# Reading a minibinder's interface with ribonuclease VapC

The starting design is a minibinder of 75 residues, modelled with its second and third helices lying against the ribonuclease VapC from Actinomycetes. Nothing here was measured: the structures and all effects on binding are computed predictions.

Target sequence: MFLLDKSAFEQRRTNEQVAARINRHLSVGELATCEIIALEILYSARSAADHTAMRATLDGLEWLPVTNAVMQRALEVQALLAQRGQHRRPVPDLVIAATAEEHGAAVLHYDEDFDLIAEATGQPTEWITAPRGT

Starting design: MSIKEMLGLPESGEYPLEVLIDAAEKKIRHLKFGKTVAEIAKETGTEPKEDMEEVIEIAQERIDIYEKIYNKLTQ

Folding the sequences together gives this model.
Amino acid sequence: MFLLDKSAFEQRRTNEQVAARINRHLSVGELATCEIIALEILYSARSAADHTAMRATLDGLEWLPVTNAVMQRALEVQALLAQRGQHRRPVPDLVIAATAEEHGAAVLHYDEDFDLIAEATGQPTEWITAPRGT
Amino acid sequence: MSIKEMLGLPESGEYPLEVLIDAAEKKIRHLKFGKTVAEIAKETGTEPKEDMEEVIEIAQERIDIYEKIYNKLTQ
């Protein structure tokens, strides 16, 4: 199971191999979302009709709940990162990582912040495609 | 793989039967949605037919597994 971060989703527009990979995971039931990711994706909707259509597609995925336990874990991880001087990560990334960890999913991403979080937690994360500058 | 793990539930948890049934139904619903997406992509030619036939088969095999779990839980 992969939790699809918006950073990975955004790569689909310029990389057909990313789009094909996302569609394969979706089609075989290996793709999940959560409330934070859905809010970030739906932010891009151009109208109420577009928002409704995008939401219907998201409702077809598995949803990993952002629970109180997830939020408490995100706080714990931020404290672990603070011991390394690294606590100034985007708040959504902390919540997304904690959501994936609590539900036994890997984060599928295009954002180096997930590498830093995984160094602290040991959770599985994966780049959707080779990171920029490799 | 345990029933809890297959349903995406923590191994340490204890779950009422209704929770297990609901989890199985949700898995089936999401797999059927994904299969439908692949079927549409095949019919419209937006993805290679052979690739979509492969993912449809995988999705159906997984639906069959979770339907078997659902049937055992509802006996």

On binder helix 2, Lys27, His30 and Phe33 meet the target's Gly60 to Glu62, while Val37 rests on target Leu26. In the loop that follows, binder Glu47 hydrogen-bonds to target Asn23. On helix 3, binder Val55 and Ile58 lie against target Val28, flanked by salt bridges from binder Glu54 to target Arg24 and from binder Arg62 to target Glu30.

Each mutant makes one swap in the binder and is compared with the best design so far.

## The face over the target's Arg24 to Glu30

Besides pairing with target Glu30, binder Arg62 lies against target Val28 and hydrogen-bonds to its backbone. What happens with Arg62→Gly? The mutant is far inferior by the score, and the model cannot place it reliably on the target. Glycine offers none of those interactions, and its flexibility may also loosen the helix.

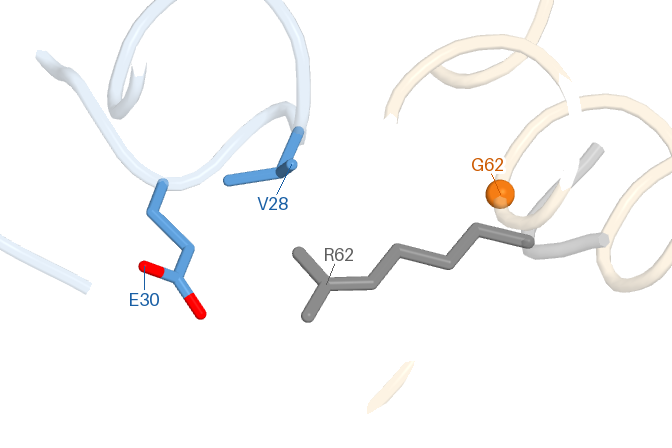
Arg62→Gly beside target Val28 and Glu30, with the old side chain in gray, the new one in orange and target residues in blue. Throughout, dashed lines are the polar contacts of just the one model drawn; the text follows the consensus of the predictions, so the two can differ.

Binder Val37 makes a nonpolar contact with target Leu26. How does Val37→Glu fare? By the score it is far inferior, with no dependable docking. A negative charge is probably costly beside a leucine, which offers nothing to replace the water a carboxylate gives up.

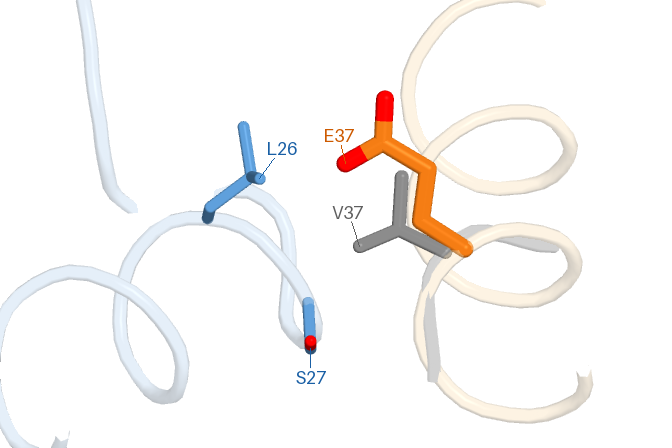
Val37→Glu, overlaid on the earlier pose, near target Leu26 and Ser27.

On helix 3, binder Ala59 only grazes target Ser27 and Val28. What does Ala59→Thr do? It proves far inferior and leaves the binder's position uncertain. A light contact need not mean spare room, and threonine's branched side chain may crowd the target helix.

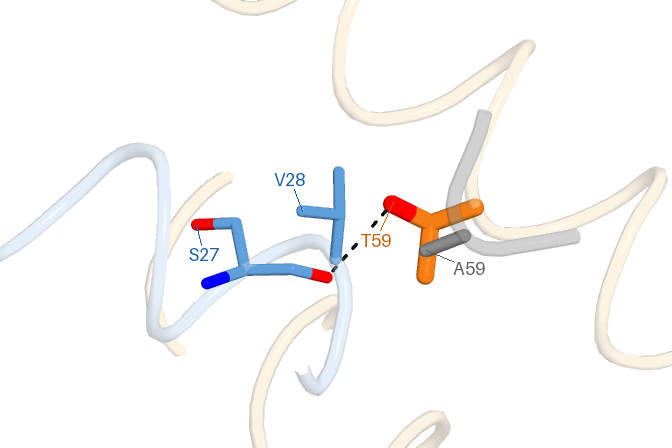
Ala59→Thr next to target Ser27 and Val28.

Binder Gly34, on helix 2, just brushes target Leu26 and Ser27. What comes of adding a methyl group with Gly34→Ala? The score rates this mutant far inferior, and no convincing complex emerges. Alanine usually suits a helix better than glycine, so the likely trouble is space: the two backbones may approach too closely for a side chain.

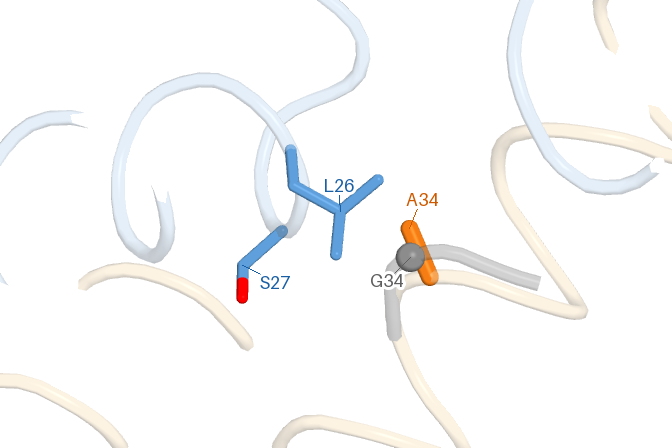
Gly34→Ala, overlaid on the earlier pose, facing target Leu26 and Ser27.

And what of Gly34→Thr, which brings a hydroxyl to the same glancing contact with target Leu26 and Ser27? It too is far inferior, with no trustworthy placement. Both results fit a position limited by size, whatever the polarity.

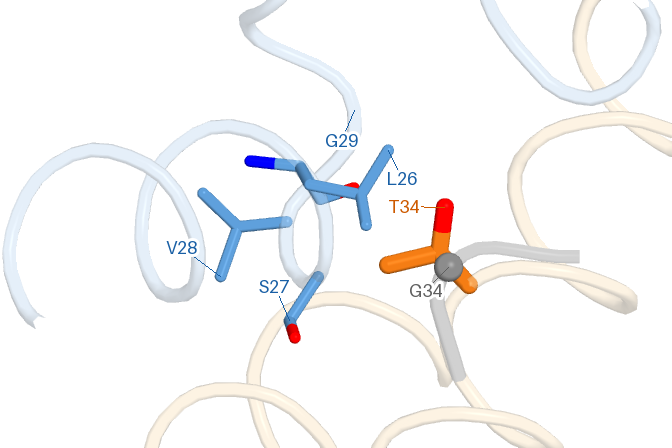
Gly34→Thr, overlaid on the earlier pose, beside target Leu26, Ser27, Val28 and Gly29.

Binder Glu54 forms the salt bridge with target Arg24. How does Glu54→Leu compare? The mutant comes out far inferior, and the model settles on no clear arrangement. Leucine is comfortable in a helix but cannot pair with arginine's positive charge, which is probably what this site needs.

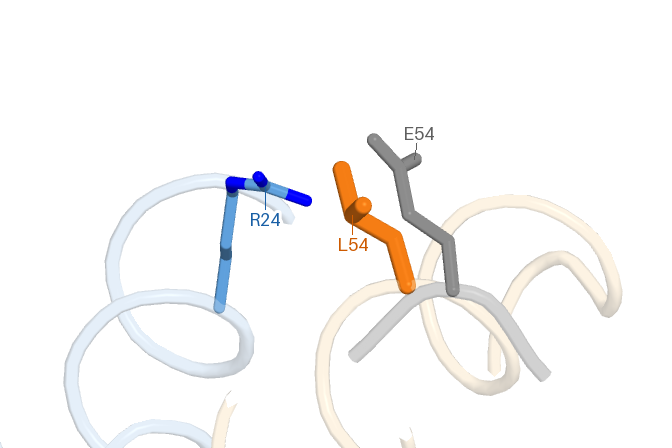
Glu54→Leu, overlaid on the earlier pose, opposite target Arg24.

## The two ends of the helix 2 contact

Binder His30 lies against target Leu61 and Glu62 and hydrogen-bonds to the backbone of target Gly60 and Leu61. What follows from His30→Thr? This mutant is superior by the score and becomes the best design so far. Threonine still touches Leu61 and Glu62, but the hydrogen bonds are gone. The contacts do not explain the gain, though a smaller side chain may sit more easily against this loop.

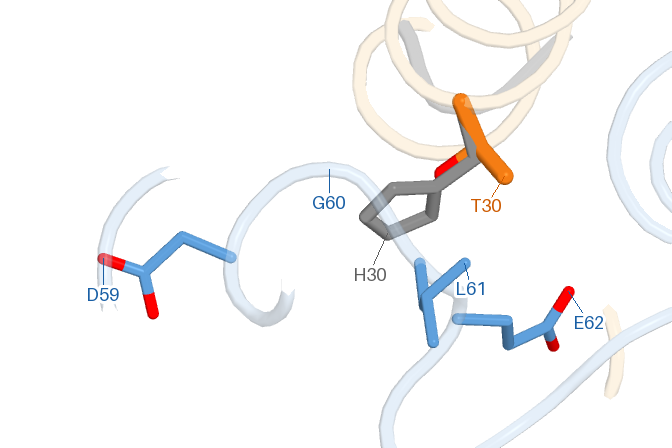
His30→Thr beside target Asp59, Gly60, Leu61 and Glu62.

Farther along the helix, binder Ala41 has no consistent contact with the target. What does Ala41→Leu bring? The result is superior, so Leu41 is carried forward with Thr30. The leucine reaches target Asn23, and binder Glu47 now also rests on target Ala20. The longer side chain seems to fill a gap at the rim, since even a polar residue like asparagine offers a surface to lie against.

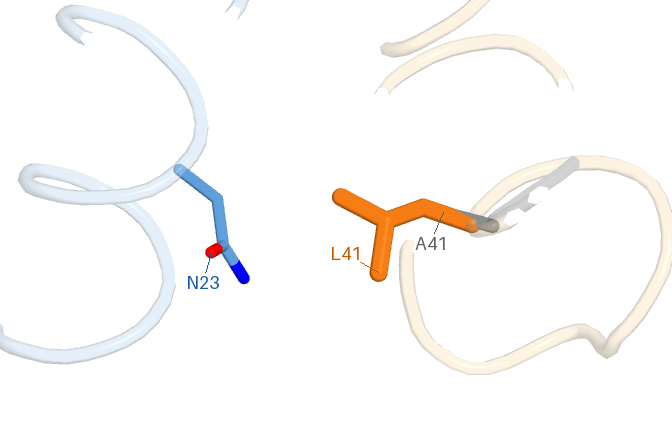
Ala41→Leu near target Asn23.

## Charged partners and packing sites on both helices

Binder Arg62 still holds target Glu30 and the backbone of target Val28. What if Arg62→Lys changes the shape but keeps the charge? The mutant is far inferior by the score, and its docking is unreliable. Charge alone appears insufficient. Arginine's broad guanidinium group can serve a carboxylate and a backbone carbonyl together, which is harder for lysine's single amino group.

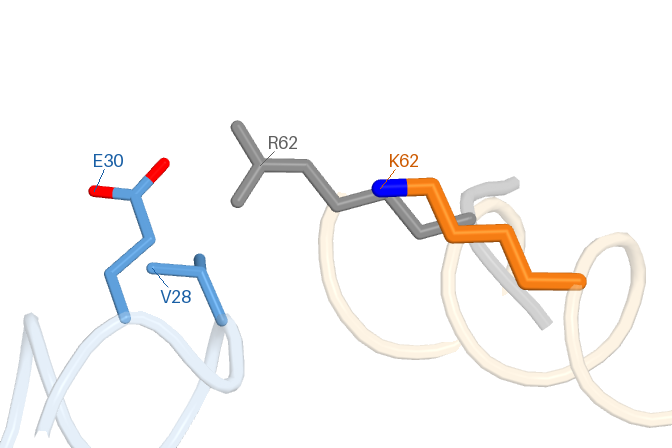
Arg62→Lys beside target Val28 and Glu30.

What about Glu54→Tyr, which puts an aromatic ring in place of the binder's salt bridge to target Arg24? Far inferior is the answer, with no well-defined complex. Tyrosine can stack against arginine in other settings, but like leucine it is uncharged, so both mutants suggest that the acid matters here.

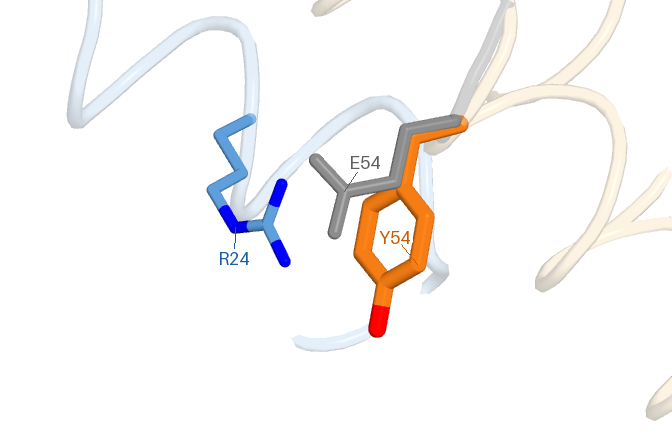
Glu54→Tyr, overlaid on the earlier pose, opposite target Arg24.

Binder Ala38 makes only faint contact with target Ser27. Where does Ala38→Val land? It is far inferior, and the binder finds no assured position. Ala38 lies one turn from Gly34 and may share its cramped surroundings. Valine is also less suited to a helix than alanine.

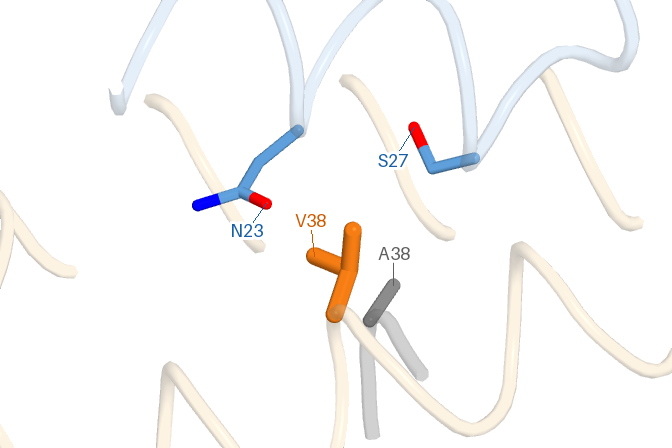
Ala38→Val near target Asn23 and Ser27.

Binder Leu41 now rests on target Asn23. How does Leu41→Phe perform? By the score it is inferior, so leucine stays. The ring still touches Asn23, and binder Glu47 gains packing against that residue too, so the contacts give no clear reason. With leucine ahead of both alanine and phenylalanine, the site seems to prefer a medium-sized, flexible side chain.

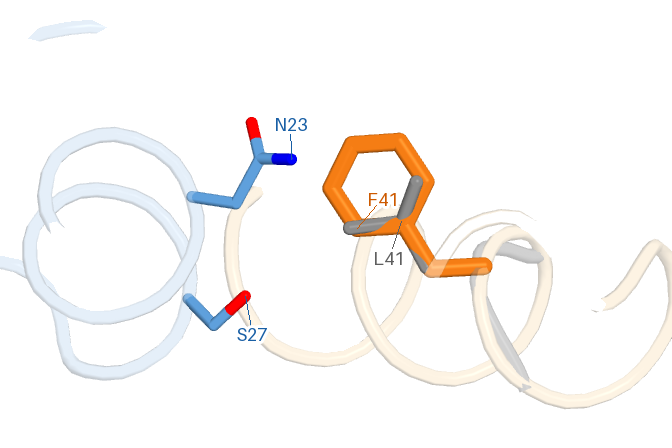
Leu41→Phe near target Asn23 and Ser27.

In the best design so far, binder Phe33 spans target Leu26, Thr57 and Gly60. What is the effect of Phe33→Gln? The mutant is far inferior. Glutamine keeps only the Gly60 contact, and the binder shifts. Its Thr30, Leu31 and Val37 pick up target Gly29, Val28 and Gly60, respectively. Meanwhile, binder Lys27 loses its salt bridge to target Glu62, binder Leu41 leaves target Asn23, and binder Glu47 leaves target Ala20. The ring probably sets the position of the whole helix by covering a patch that a slim, polar side chain cannot.

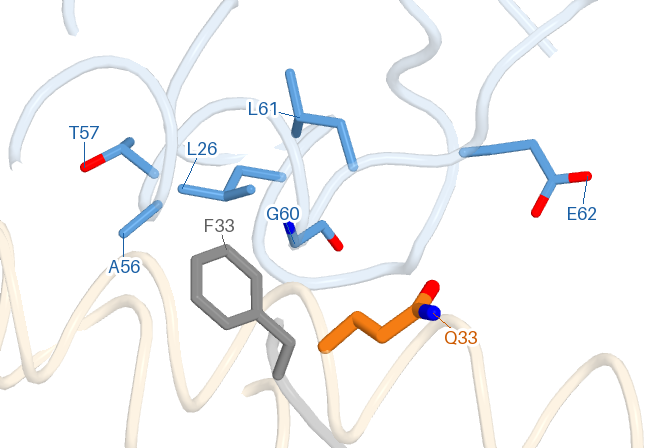
Phe33→Gln among target Leu26, Thr57, Gly60 and Leu61.

## Along the target helix from Asn23 to Val28

Binder Val55 sits against target Arg24, Ser27 and Val28. What happens on trimming it with Val55→Ala? The score finds this mutant superior, and Ala55 joins Thr30 and Leu41. Alanine only skims those target residues, while binder Glu47 gains packing against target Asn23. Less bulk may let the helices settle together, and alanine's preference for helices could also contribute.

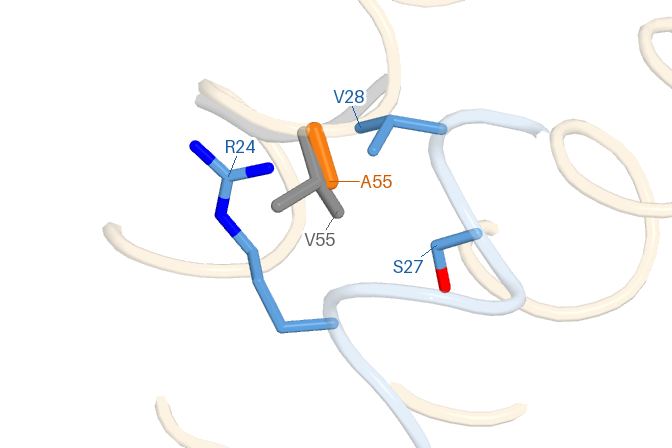
Val55→Ala facing target Arg24, Ser27 and Val28.

One turn along, binder Ala59 now lightly touches only target Ser27. What does the long, flexible side chain of Ala59→Arg do? It is far inferior by the score, with no credible docking. Threonine and arginine differ greatly in chemistry but both exceed alanine in size, which points to a lack of room.

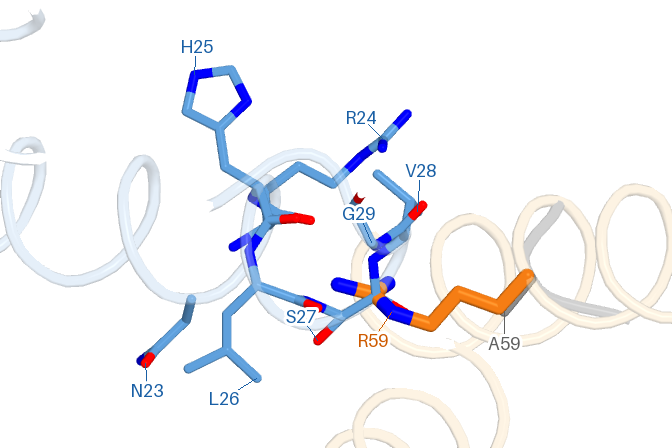
Ala59→Arg, overlaid on the earlier pose, against the target stretch from Asn23 to Gly29.

Binder Ile58 leans on target Val28. How does Ile58→Gln turn out? The mutant is inferior and is not kept. Glutamine still touches Val28 and even adds a hydrogen bond to target Arg24. That bond, likely in competition with water, apparently does not repay the loss of isoleucine's nonpolar fit against valine.

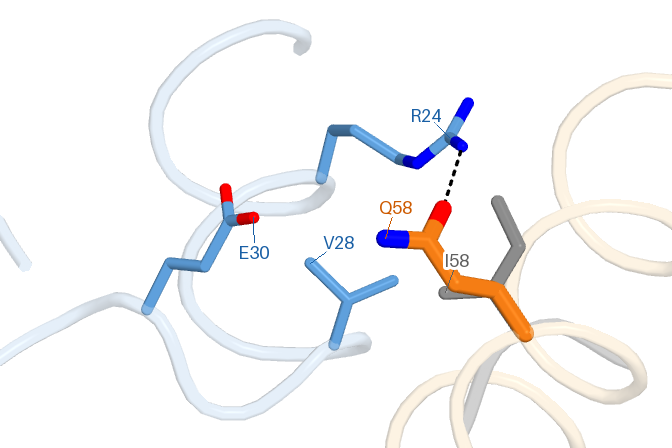
Ile58→Gln near target Arg24, Val28 and Glu30.

Binder Val37 still rests on target Leu26. What does Val37→Lys make of this contact? The two designs are about level by the score, and valine stays. Lysine also lies on Leu26, probably using its hydrocarbon stem while its charged tip reaches water. Glutamate's shorter stem or opposite charge may explain why it fared so differently, although that swap was made in the starting design.

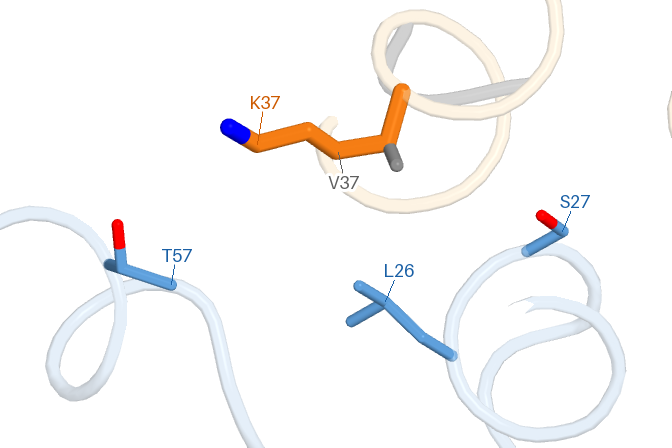
Val37→Lys near target Leu26, Ser27 and Thr57.

What happens when Arg62→Leu offers a nonpolar side chain where the binder pairs with target Glu30 and the backbone of target Val28? The mutant is far inferior, and its placement is doubtful. Leucine can make neither polar interaction. Together with glycine and lysine, it suggests that the site needs arginine's combination of charge, reach and hydrogen bonding.

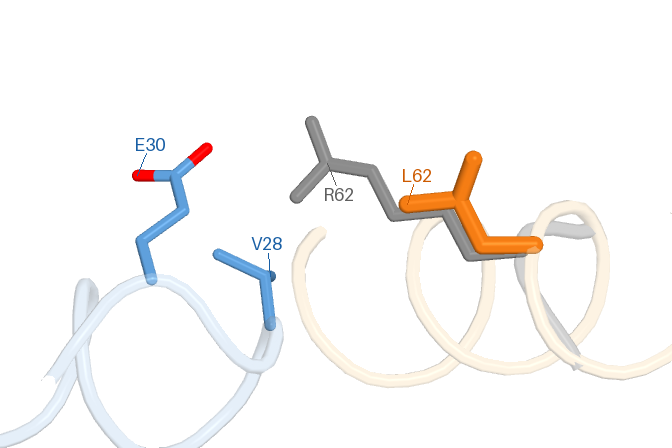
Arg62→Leu, overlaid on the earlier pose, beside target Val28 and Glu30.

Binder Ala38 still just grazes target Ser27. How does Ala38→Val fare now that Ala55 is in place? Once again it is far inferior by the score, with no reliable complex. Trimming helix 3 has apparently not made valine any easier to fit on helix 2.

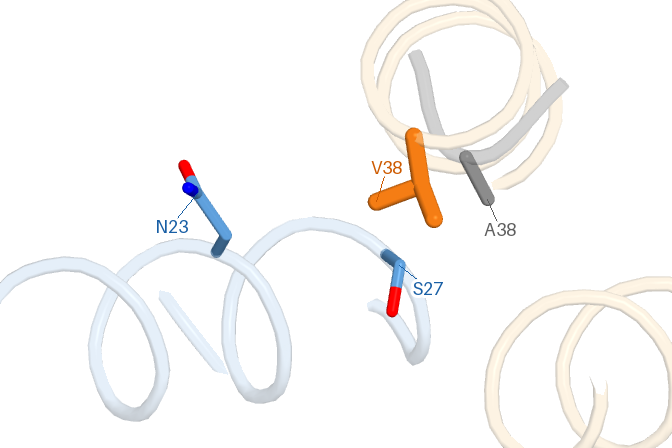
Ala38→Val in the design carrying Ala55, near target Asn23 and Ser27.

## What VapC asks of a binder

The best design overall carries His30→Thr/Ala41→Leu/Val55→Ala. It is far superior to the start by the score, and its interface is predicted with confidence.

Final design: MSIKEMLGLPESGEYPLEVLIDAAEKKIRTLKFGKTVAEILKETGTEPKEDMEEAIEIAQERIDIYEKIYNKLTQ

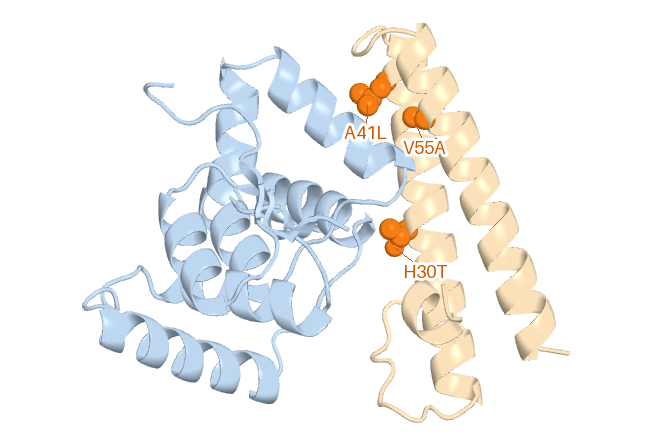
The final complex, with the target in pale blue, the binder in pale orange and the side chains that differ from the start as orange spheres.

The predictions favor two charged anchors on binder helix 3: Glu54 for target Arg24, and Arg62 for target Glu30 and the Val28 backbone. Between them they favor the nonpolar Ile58 on target Val28. On helix 2, they favor the ring of Phe33 over target Leu26, Thr57 and Gly60, a hydrocarbon surface from valine or lysine at position 37 for target Leu26, and the medium-sized Leu41 on target Asn23. The compact Thr30 is preferred to histidine beside target Glu62. Binder Lys27 pairs with that glutamate and binder Glu47 meets target Ala20 and Asn23, though neither binder position was varied.

Where the binder passes over target Ser27, the predictions favor the smallest residues: Gly34, Ala38, Ala55 and Ala59. They argue against adding bulk at those positions, replacing either charged anchor, placing glutamate at 37, or trading the nonpolar side chains at 33 and 58 for glutamine.